# Editing a minibinder against a Listeria DUF3850 protein

The target is a DUF3850 domain-containing protein from Listeria booriae, and the sequence used here may be just one domain of it.

Target sequence: MNLLERERQMMTYFLKNQTPLEITYRYFPTSSSSYKERQRMKCNDSIGAANFHMLKIAPEHFADIVHHNKRFETRINDRHFKLWDYLLLQEWENGKFTSNFLLVQINFISSAMQRENHVCMGFTFVN

The starting design is a helical minibinder of 75 residues: MWKEEVKELLKLLPPERRKKLEKVVDKVAEKAEERKGYGKEGLEDLLKEAVKELDDPKDPEQISFAAFLVVVILP

This is the structural model for those sequences.
């Protein structure tokens, strides 16, 4: 099985960047607002492109997710976060990754009551 | 097979990084084959299982590359 040309380009970019950075590996235009299409994307993410984001997370917030049942993150939406996108949250302390990480999927996103250009993203663990 | 094409792209890297990431490719492929038929369920568990068996399970590059393979590349 051959990789799609987009996947080859995304991997080449990943390999040239030696530090964890937010990288959008796949993009699926979400201009359709149909409930059925959004449910299909949720149930079959291999067909509809979900973006994959690598994010740093401070130890305090990491611990809240792991130990205190926190299931959201509030961030500047500078990466066009969308429903069903994946987040790799890598714990970052004092300029260095600690090797702790979480893989989650956005299952709710809202700008309601948020500062300009911020979103609240609810997520679940990818199981 | 996806892992052969991935390994070909890894030849762009210096030998030390290439060998390191080739082992990540092999481990992710191994764990994915063990879970064949599960679809996209259990991706975090697959990633954690693969990471535990890496040469350096604390190396953020190996973790990030494994996650990229699991989420983006795996069919």
């Amino acid at each position: 099985m051959n990789l799609l040309e987009r996947e080859r380009q995304m991997m080449t970019y990943f390999l040239k960047n030696q530090t964890p950075l937010e990288i959008t590996y796949r993009y699926f235009p979400t201009s359709s607002s149909s409930y059925k299409e959004r449910q299909r994307m949720k149930c079959n993410d291999s067909i509809g492109a979900a973006n994959f984001h690598m994010l740093k997370i401070a130890p305090e917030h990491f611990a809240d997710i792991v130990h205190h049942n926190k299931r959201f993150e509030t961030r500047i939406n500078d990466r066009h976060f969308k429903l069903w996108d994946y987040l790799l949250l890598q714990e970052w302390e004092n300029g260095k990754f600690t090797s702790n990480f979480l893989l989650v999927q956005i299952n709710f996103i809202s700008s309601a009551m948020q500062r300009e250009n911020h979103v609240c993203m609810g997520f679940t663990f990818v199981n | 097979m996806w892992k052969e094409e991935v390994k070909e792209l890894l030849k762009l890297l210096p030998p030390e990084r290439r060998k390191k990431l080739e082992k990540v490719v092999d481990k992710v492929a191994e764990k994915a084959e063990e879970r064949k038929g599960y679809g996209k369920e259990g991706l975090e568990d697959l990633l954690k299982e693969a990471v535990k068996e890496l040469d350096d399970p604390k190396d953020p590059e190996q973790i990030s590359f494994a996650a990229f393979l699991v989420v983006v590349i795996l069919p």

The site spans a target helix carrying M10, M11, F14 and L15, strands carrying F52, M54, L88, Q90, F101 and L103, and loop residues such as T98, S99 and V126. Binder helix 1 lies against the target helix, helix 3 meets the strands, and helix 4 touches both.

No affinity measurements support what follows; structures and outcomes alike are predictions. Each variant makes one edit to the current lead, the best design so far, and is compared with it.

## L10I

Binder L10, in helix 1, rests against target L15. Would L10I bind better or worse than the starting design?

Neither: predicted binding is about the same, and the starting design remains the lead. Isoleucine still touches L15, while binder V72 picks up target M10. The two similarly sized hydrophobic side chains seem interchangeable here.

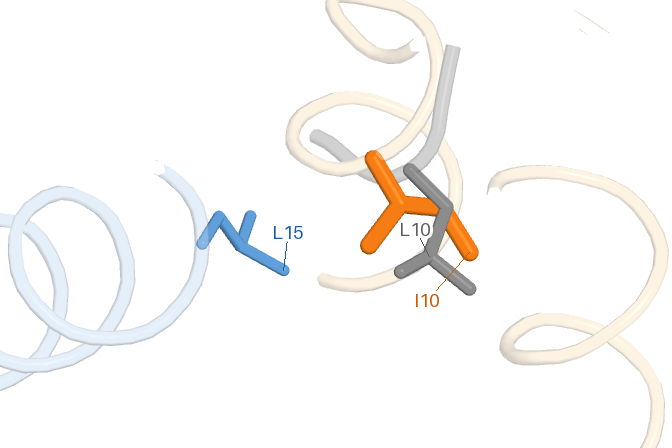
L10I beside target L15, with the old side chain gray, the new one orange and target residues blue. Dashes in these pictures mark polar contacts in a single prediction; the description keeps to bonds found in a majority of the models.

## I63Q

Binder I63, in helix 4, lies against target S99 and F101. Does I63Q send binding up, down or leave it flat?

Predicted binding goes up sharply, and this variant becomes the current lead. Q63 keeps the F101 contact and adds hydrogen bonds to target Q90 and the backbone of T98. Nearby, the backbone of binder P60 also bonds to Q90, and binder K58 meets T98. Glutamine probably suits this partly polar spot because its stem can pack while its amide reaches partners that isoleucine cannot satisfy.

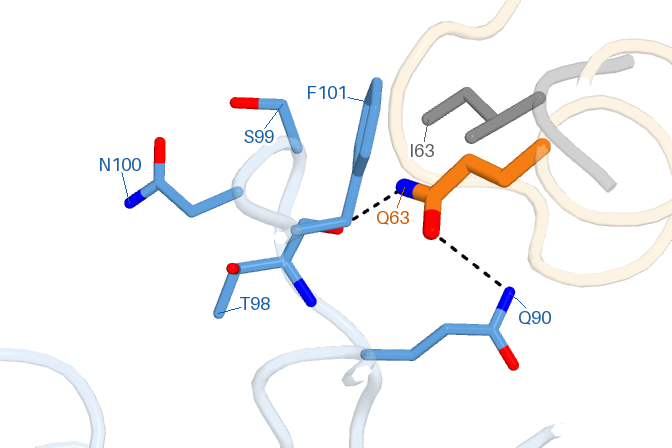
I63Q with target Q90, T98, S99, N100 and F101.

## M1L

Binder M1, at the start of the chain, only grazes target N2. Is M1L likely to reinforce the interaction?

No, it is predicted to undermine it, though with some doubt, and the edit is dropped. Leucine finds no lasting partner on the target. So little contact is involved that the cause is unclear.

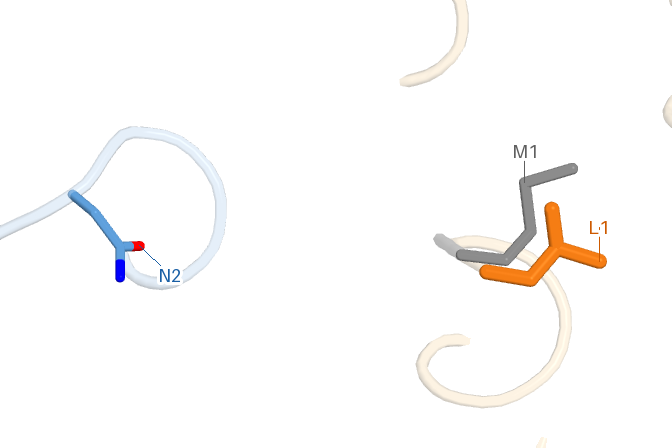
M1L near target N2.

## L9S

Binder L9, in helix 1, sits against target R8 and M11. Say we put serine there: gain, loss or no real change?

A predicted loss, so leucine stays. S9 touches M11 but no longer R8, and farther away binder E44 loses its packing against target L103. Serine is less favorable in a helix than leucine, which may contribute, but the contacts do not settle the cause.

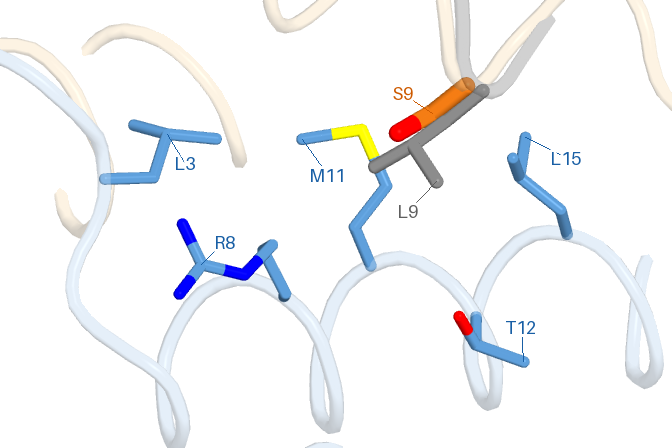
L9S with target L3, R8, M11, T12 and L15.

## Q63A

Binder Q63 hydrogen-bonds to target Q90 and the T98 backbone, and leans on F101. Is Q63A a stronger binder than the current lead?

No, it is predicted to be far weaker and is discarded. The model cannot place this variant on the target with confidence. A methyl group offers neither the reach nor the hydrogen bonds of glutamine, which likely removes an anchor.

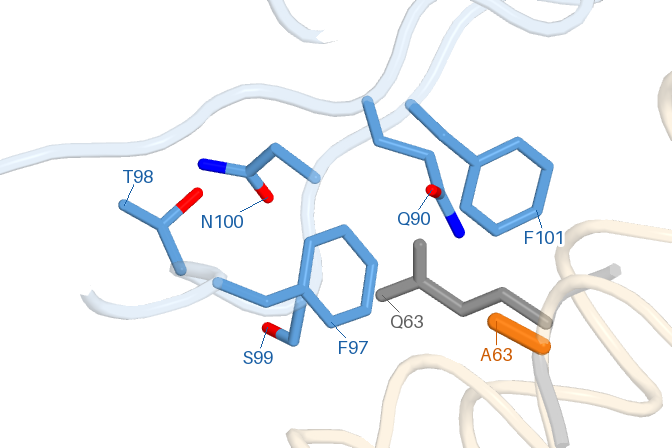
Q63A with target Q90, F97, T98, S99, N100 and F101.

## W2Q

Binder W2, in helix 1, only brushes target L3 in the current lead. How would you describe the impact of W2Q?

Strongly negative, by prediction, so tryptophan stays. Q2 has no stable target contact. Binder E5 and I73 both let go of target L3, while binder M1 moves against target E7 and R8. The two chains' N-termini appear to rearrange, though that need not be what causes the loss.

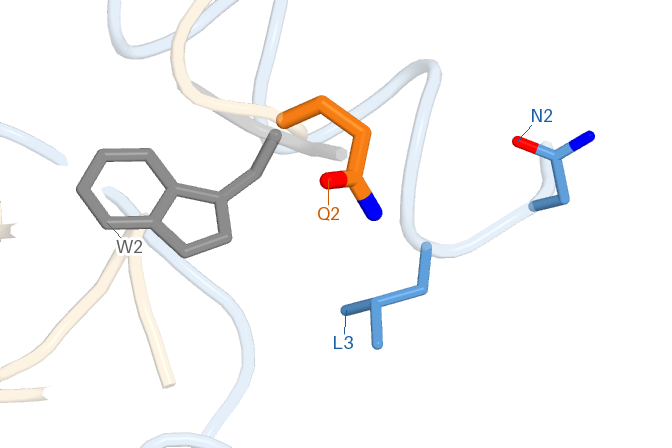
W2Q near target N2 and L3.

## L13E

Binder L13, in the loop after helix 1, touches target L15. Would L13E bind better or worse than the current lead?

Far worse, according to the prediction, and it is set aside. No reliable bound arrangement emerges. Target L15 is also covered by binder L10 and F65, so glutamate probably brings an unpaired charge into a hydrophobic cluster.

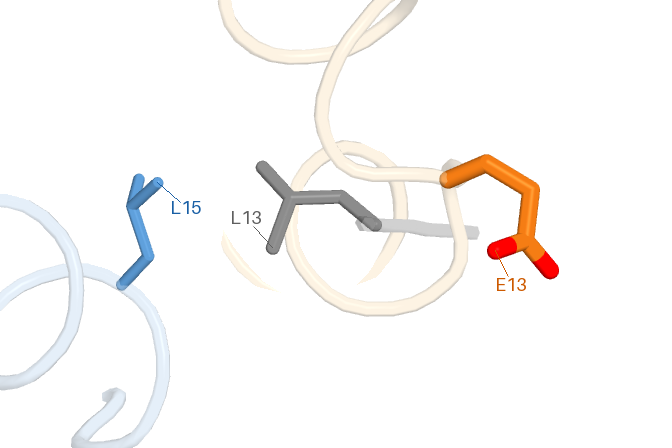
L13E, laid onto the earlier design's pose, beside target L15.

## V71I

Binder V71, in helix 4, contacts target F52, Y86 and L103. With V71I, is binding up, down or flat?

Up in the prediction, and V71I joins I63Q in the current lead. Isoleucine packs against Y86 and L103, although the F52 contact does not appear in this model. With no new partner to explain the gain, the extra carbon may simply fill this hydrophobic space more snugly.

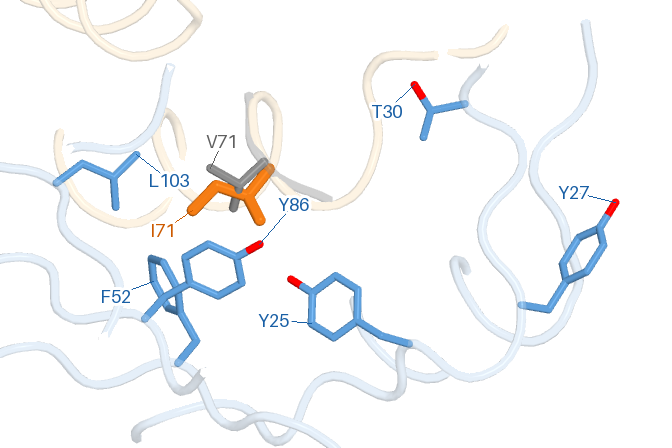
V71I with target Y25, Y27, T30, F52, Y86 and L103.

## Q63D

Binder Q63 still links target Q90, the T98 backbone and F101. Is Q63D likely to reinforce the interaction?

No, the prediction has it badly undermined, and glutamine stays. The binder has no convincing placement. Aspartate is shorter, charged and unable to donate a side-chain hydrogen bond. Together with isoleucine and alanine, it suggests that this position needs both length and a neutral polar tip.

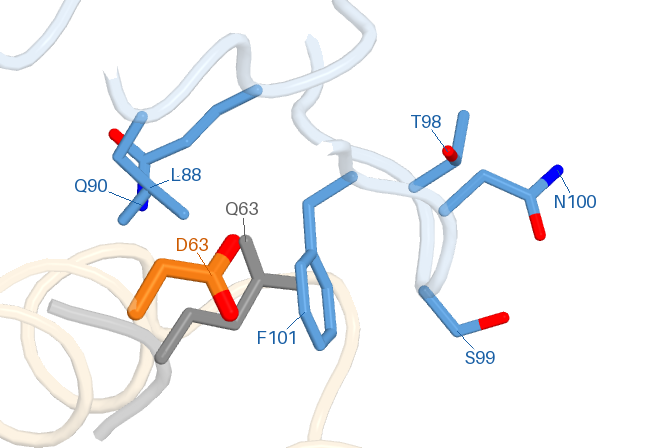
Q63D, laid onto the earlier design's pose, with target L88, Q90, T98, S99, N100 and F101.

## L47Q

Binder L47, in helix 3, rests on target F101 and L103. Suppose it becomes glutamine: gain, loss or no real change?

A large predicted loss, and the lead is unchanged. The complex can no longer be modelled confidently. Both neighboring target side chains are nonpolar, so the amide would likely give up water without finding a hydrogen-bond partner in return.

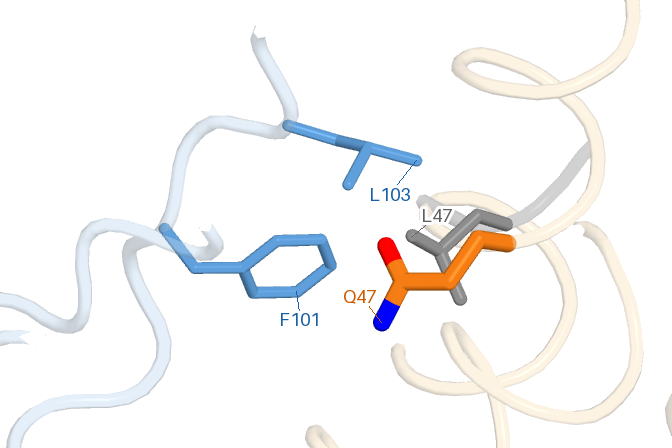
L47Q, laid onto the earlier design's pose, with target F101 and L103.

## E61Q

Binder E61, near the start of helix 4, makes only glancing contact with target Q18. Is E61Q a stronger binder than the current lead?

No, it is expected to be much weaker and is not kept. Q61 gains a hydrogen bond to the Q18 backbone, but two others disappear: binder R17 to the backbone of target L15, and binder E44 to that of target L103. The negative charge may help position R17, an indirect role that a new bond would not replace.

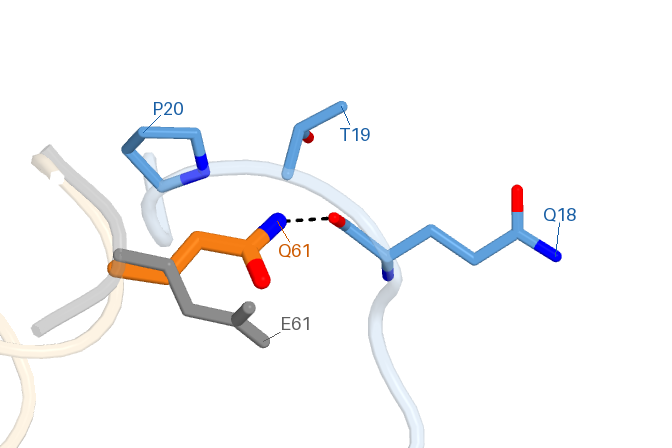
E61Q with target Q18, T19 and P20.

## K48Y

Binder K48, in helix 3, lies against target F101. What impact would you expect from K48Y?

Negative, the model predicts, so lysine stays. Tyrosine also touches F101, while binder E44 trades its hydrogen bond to the target L103 backbone for packing against F125. The rigid ring may nudge helix 3 out of a fit that flexible lysine allows.

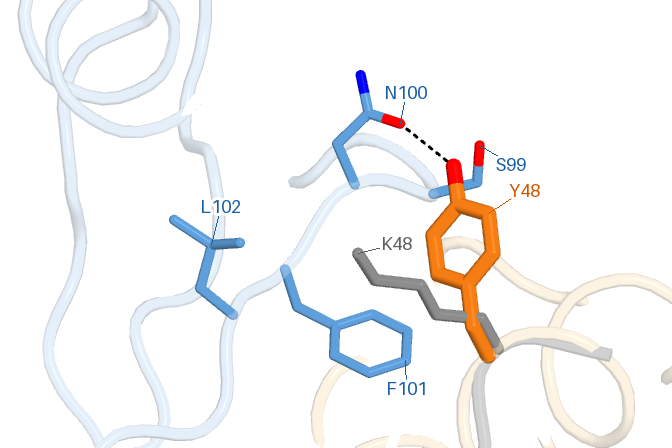
K48Y with target S99, N100, F101 and L102.

## A67T

Binder A67, in helix 4, sits against target F52 and L88. Would A67T bind better or worse than the current lead?

Much worse in the prediction, and alanine is retained. The model finds no dependable way to dock the variant. Threonine adds a branch next to the backbone and a hydroxyl, which plausibly crowd a close, nonpolar contact.

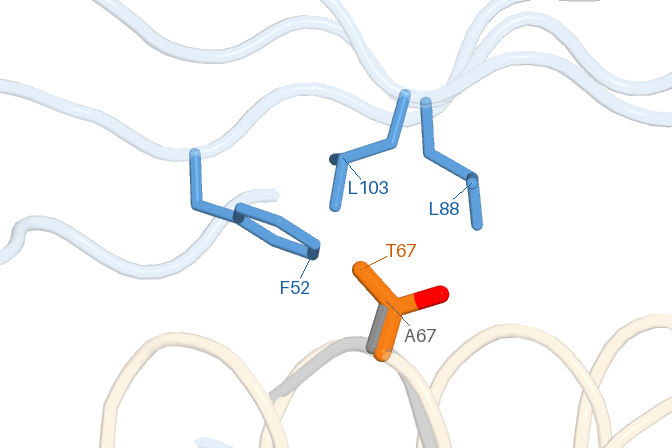
A67T, laid onto the earlier design's pose, with target F52, L88 and L103.

## E61V

Binder E61 sits at the rim, just brushing target Q18. Does E61V move binding up, down or not at all?

Predicted binding goes down, and glutamate stays. Valine likewise only brushes Q18, and binder R17 again loses its bond to the target L15 backbone. Two uncharged replacements now share that loss, supporting the inference that E61 helps organize its surroundings.

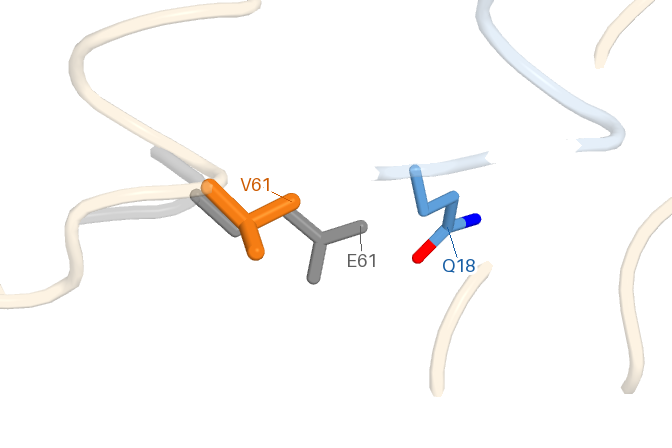
E61V near target Q18.

## E44Q

Binder E44, in helix 3, hydrogen-bonds to the backbone of target L103. Is E44Q likely to reinforce the interaction?

Yes, it is predicted to, and the edit is carried into the current lead. Q44 bonds to the backbones of both L103 and V126, and packs against L103. An amide can both donate and accept hydrogen bonds, which probably suits exposed backbone groups better than a carboxylate does.

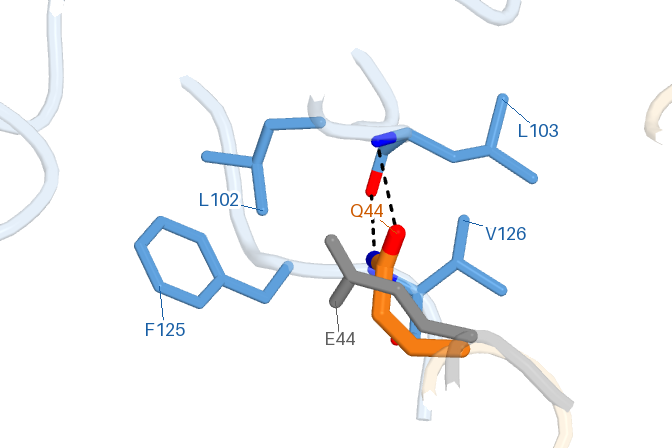
E44Q with target L102, L103, F125 and V126.

## S64A

Binder S64, in helix 4, touches target M54. Say we make it alanine: gain, loss or no real change?

No real change is predicted, so the lead keeps serine. Alanine contacts target F14 as well as M54. The hydroxyl seems dispensable, with either small side chain fitting the space.

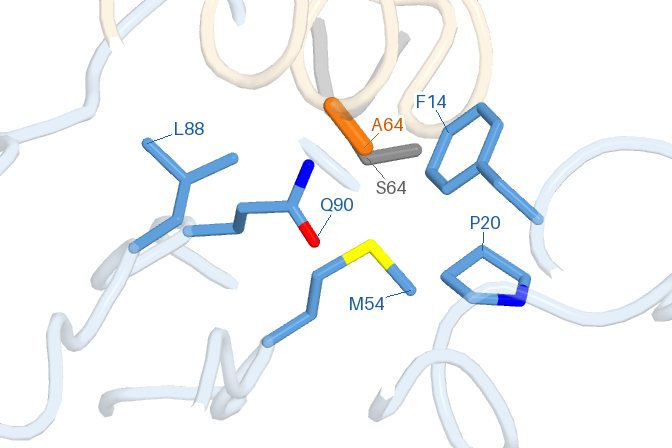
S64A with target F14, P20, M54, L88 and Q90.

## W2K

In the current lead, the backbone of binder W2 hydrogen-bonds to the backbone of target M1. Is W2K a stronger binder?

No, it is predicted to be equivalent and is not adopted. K2 holds no lasting target contact. Binder E5 releases target N2 and L3, while binder M1 meets target L4 and E7. A similar rearrangement accompanied the large predicted loss from W2Q in an earlier lead, so these contacts do not explain the difference.

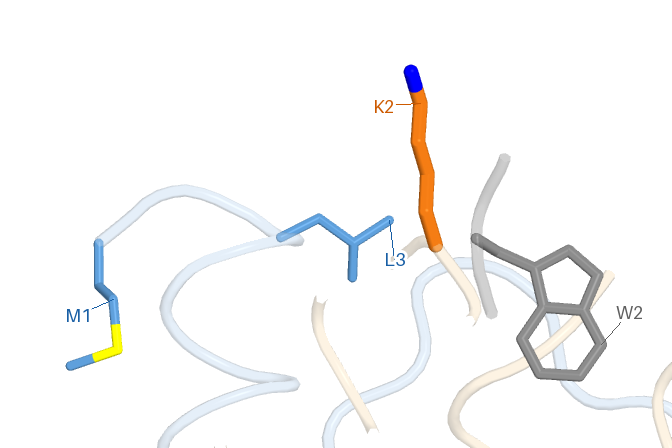
W2K near target M1 and L3.

## L9G

Binder L9 still packs against target R8 and M11. How would you describe the impact of L9G?

Negligible, by prediction, and the lead stands. Glycine hardly reaches M11, and binder I73 loses its contact with that residue. Glycine is smaller and even less helix-friendly than serine, so neither size nor helix preference accounts for both results. The lead has changed since L9S, but the discrepancy remains unexplained.

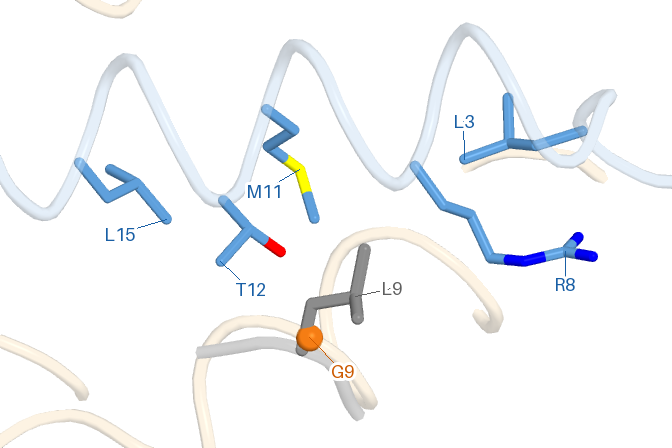
L9G with target L3, R8, M11, T12 and L15.

## A67W

Binder A67 points its methyl group at target F52 and L88. Would A67W bind better or worse than the current lead?

Far worse, the model predicts, so alanine stays. Tryptophan touches F52, L88 and now L103, but binder L47 loses target L103. The backbone hydrogen bonds from binder P60 to target Q90 and from binder W2 to target M1 also vanish. As with threonine, there seems to be too little room, and the ring likely displaces its neighbors.

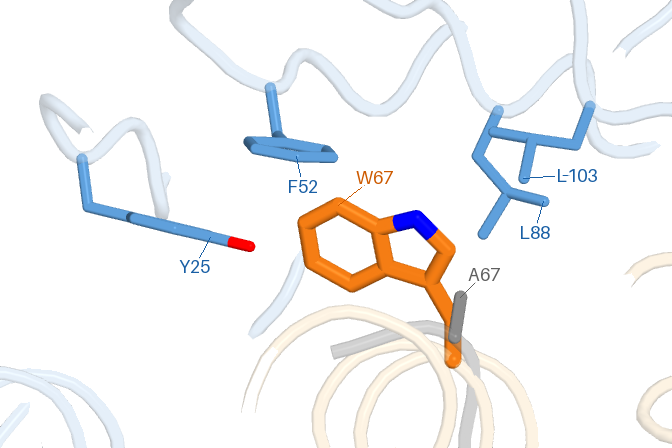
A67W with target Y25, F52, L88 and L103.

## What this target wants from a binder

The best design carries I63Q, V71I and E44Q. It is predicted to bind far better than the start, with a confidently modelled interface.

Its sequence is: MWKEEVKELLKLLPPERRKKLEKVVDKVAEKAEERKGYGKEGLQDLLKEAVKELDDPKDPEQQSFAAFLVIVILP

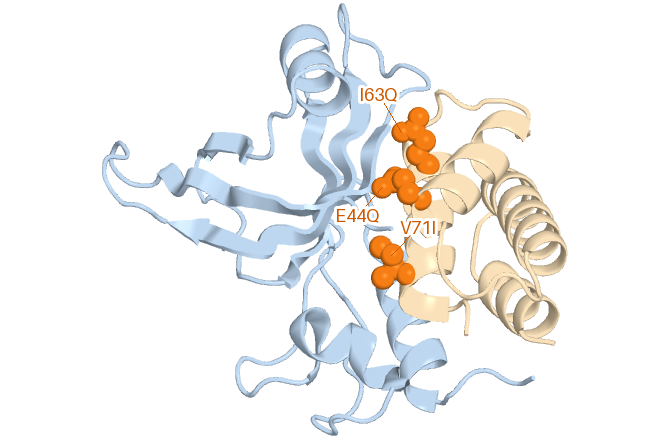
The whole final complex, with the target pale blue, the binder pale orange and side chains that differ from the start as orange spheres.

The predictions favor a hydrophobic center bordered by neutral hydrogen-bonding side chains. Glutamine at binder position 63 gives the largest gain, reaching target Q90 and the T98 backbone, and glutamine at 44 engages the backbones of target L103 and V126. The nonpolar surfaces favor binder L13 against target L15, binder L47 against target F101 and L103, and binder I71 against target Y86 and L103. Binder F65 and F68 cover the target helix, though neither is tested by an edit.

Binder position 67 favors a small alanine, while 64 accepts serine or alanine and 10 accepts leucine or isoleucine. E61 is worth keeping despite its slight contact, and lysine is preferred to tyrosine at 48. Binder positions 2 and 9 give mixed results and no simple rule.

The predictions argue against charged or polar groups on the nonpolar patches, short side chains at 63 and added bulk at 67. A new contact is not enough to justify an edit, because the rest of the interface may lose more than that residue gains.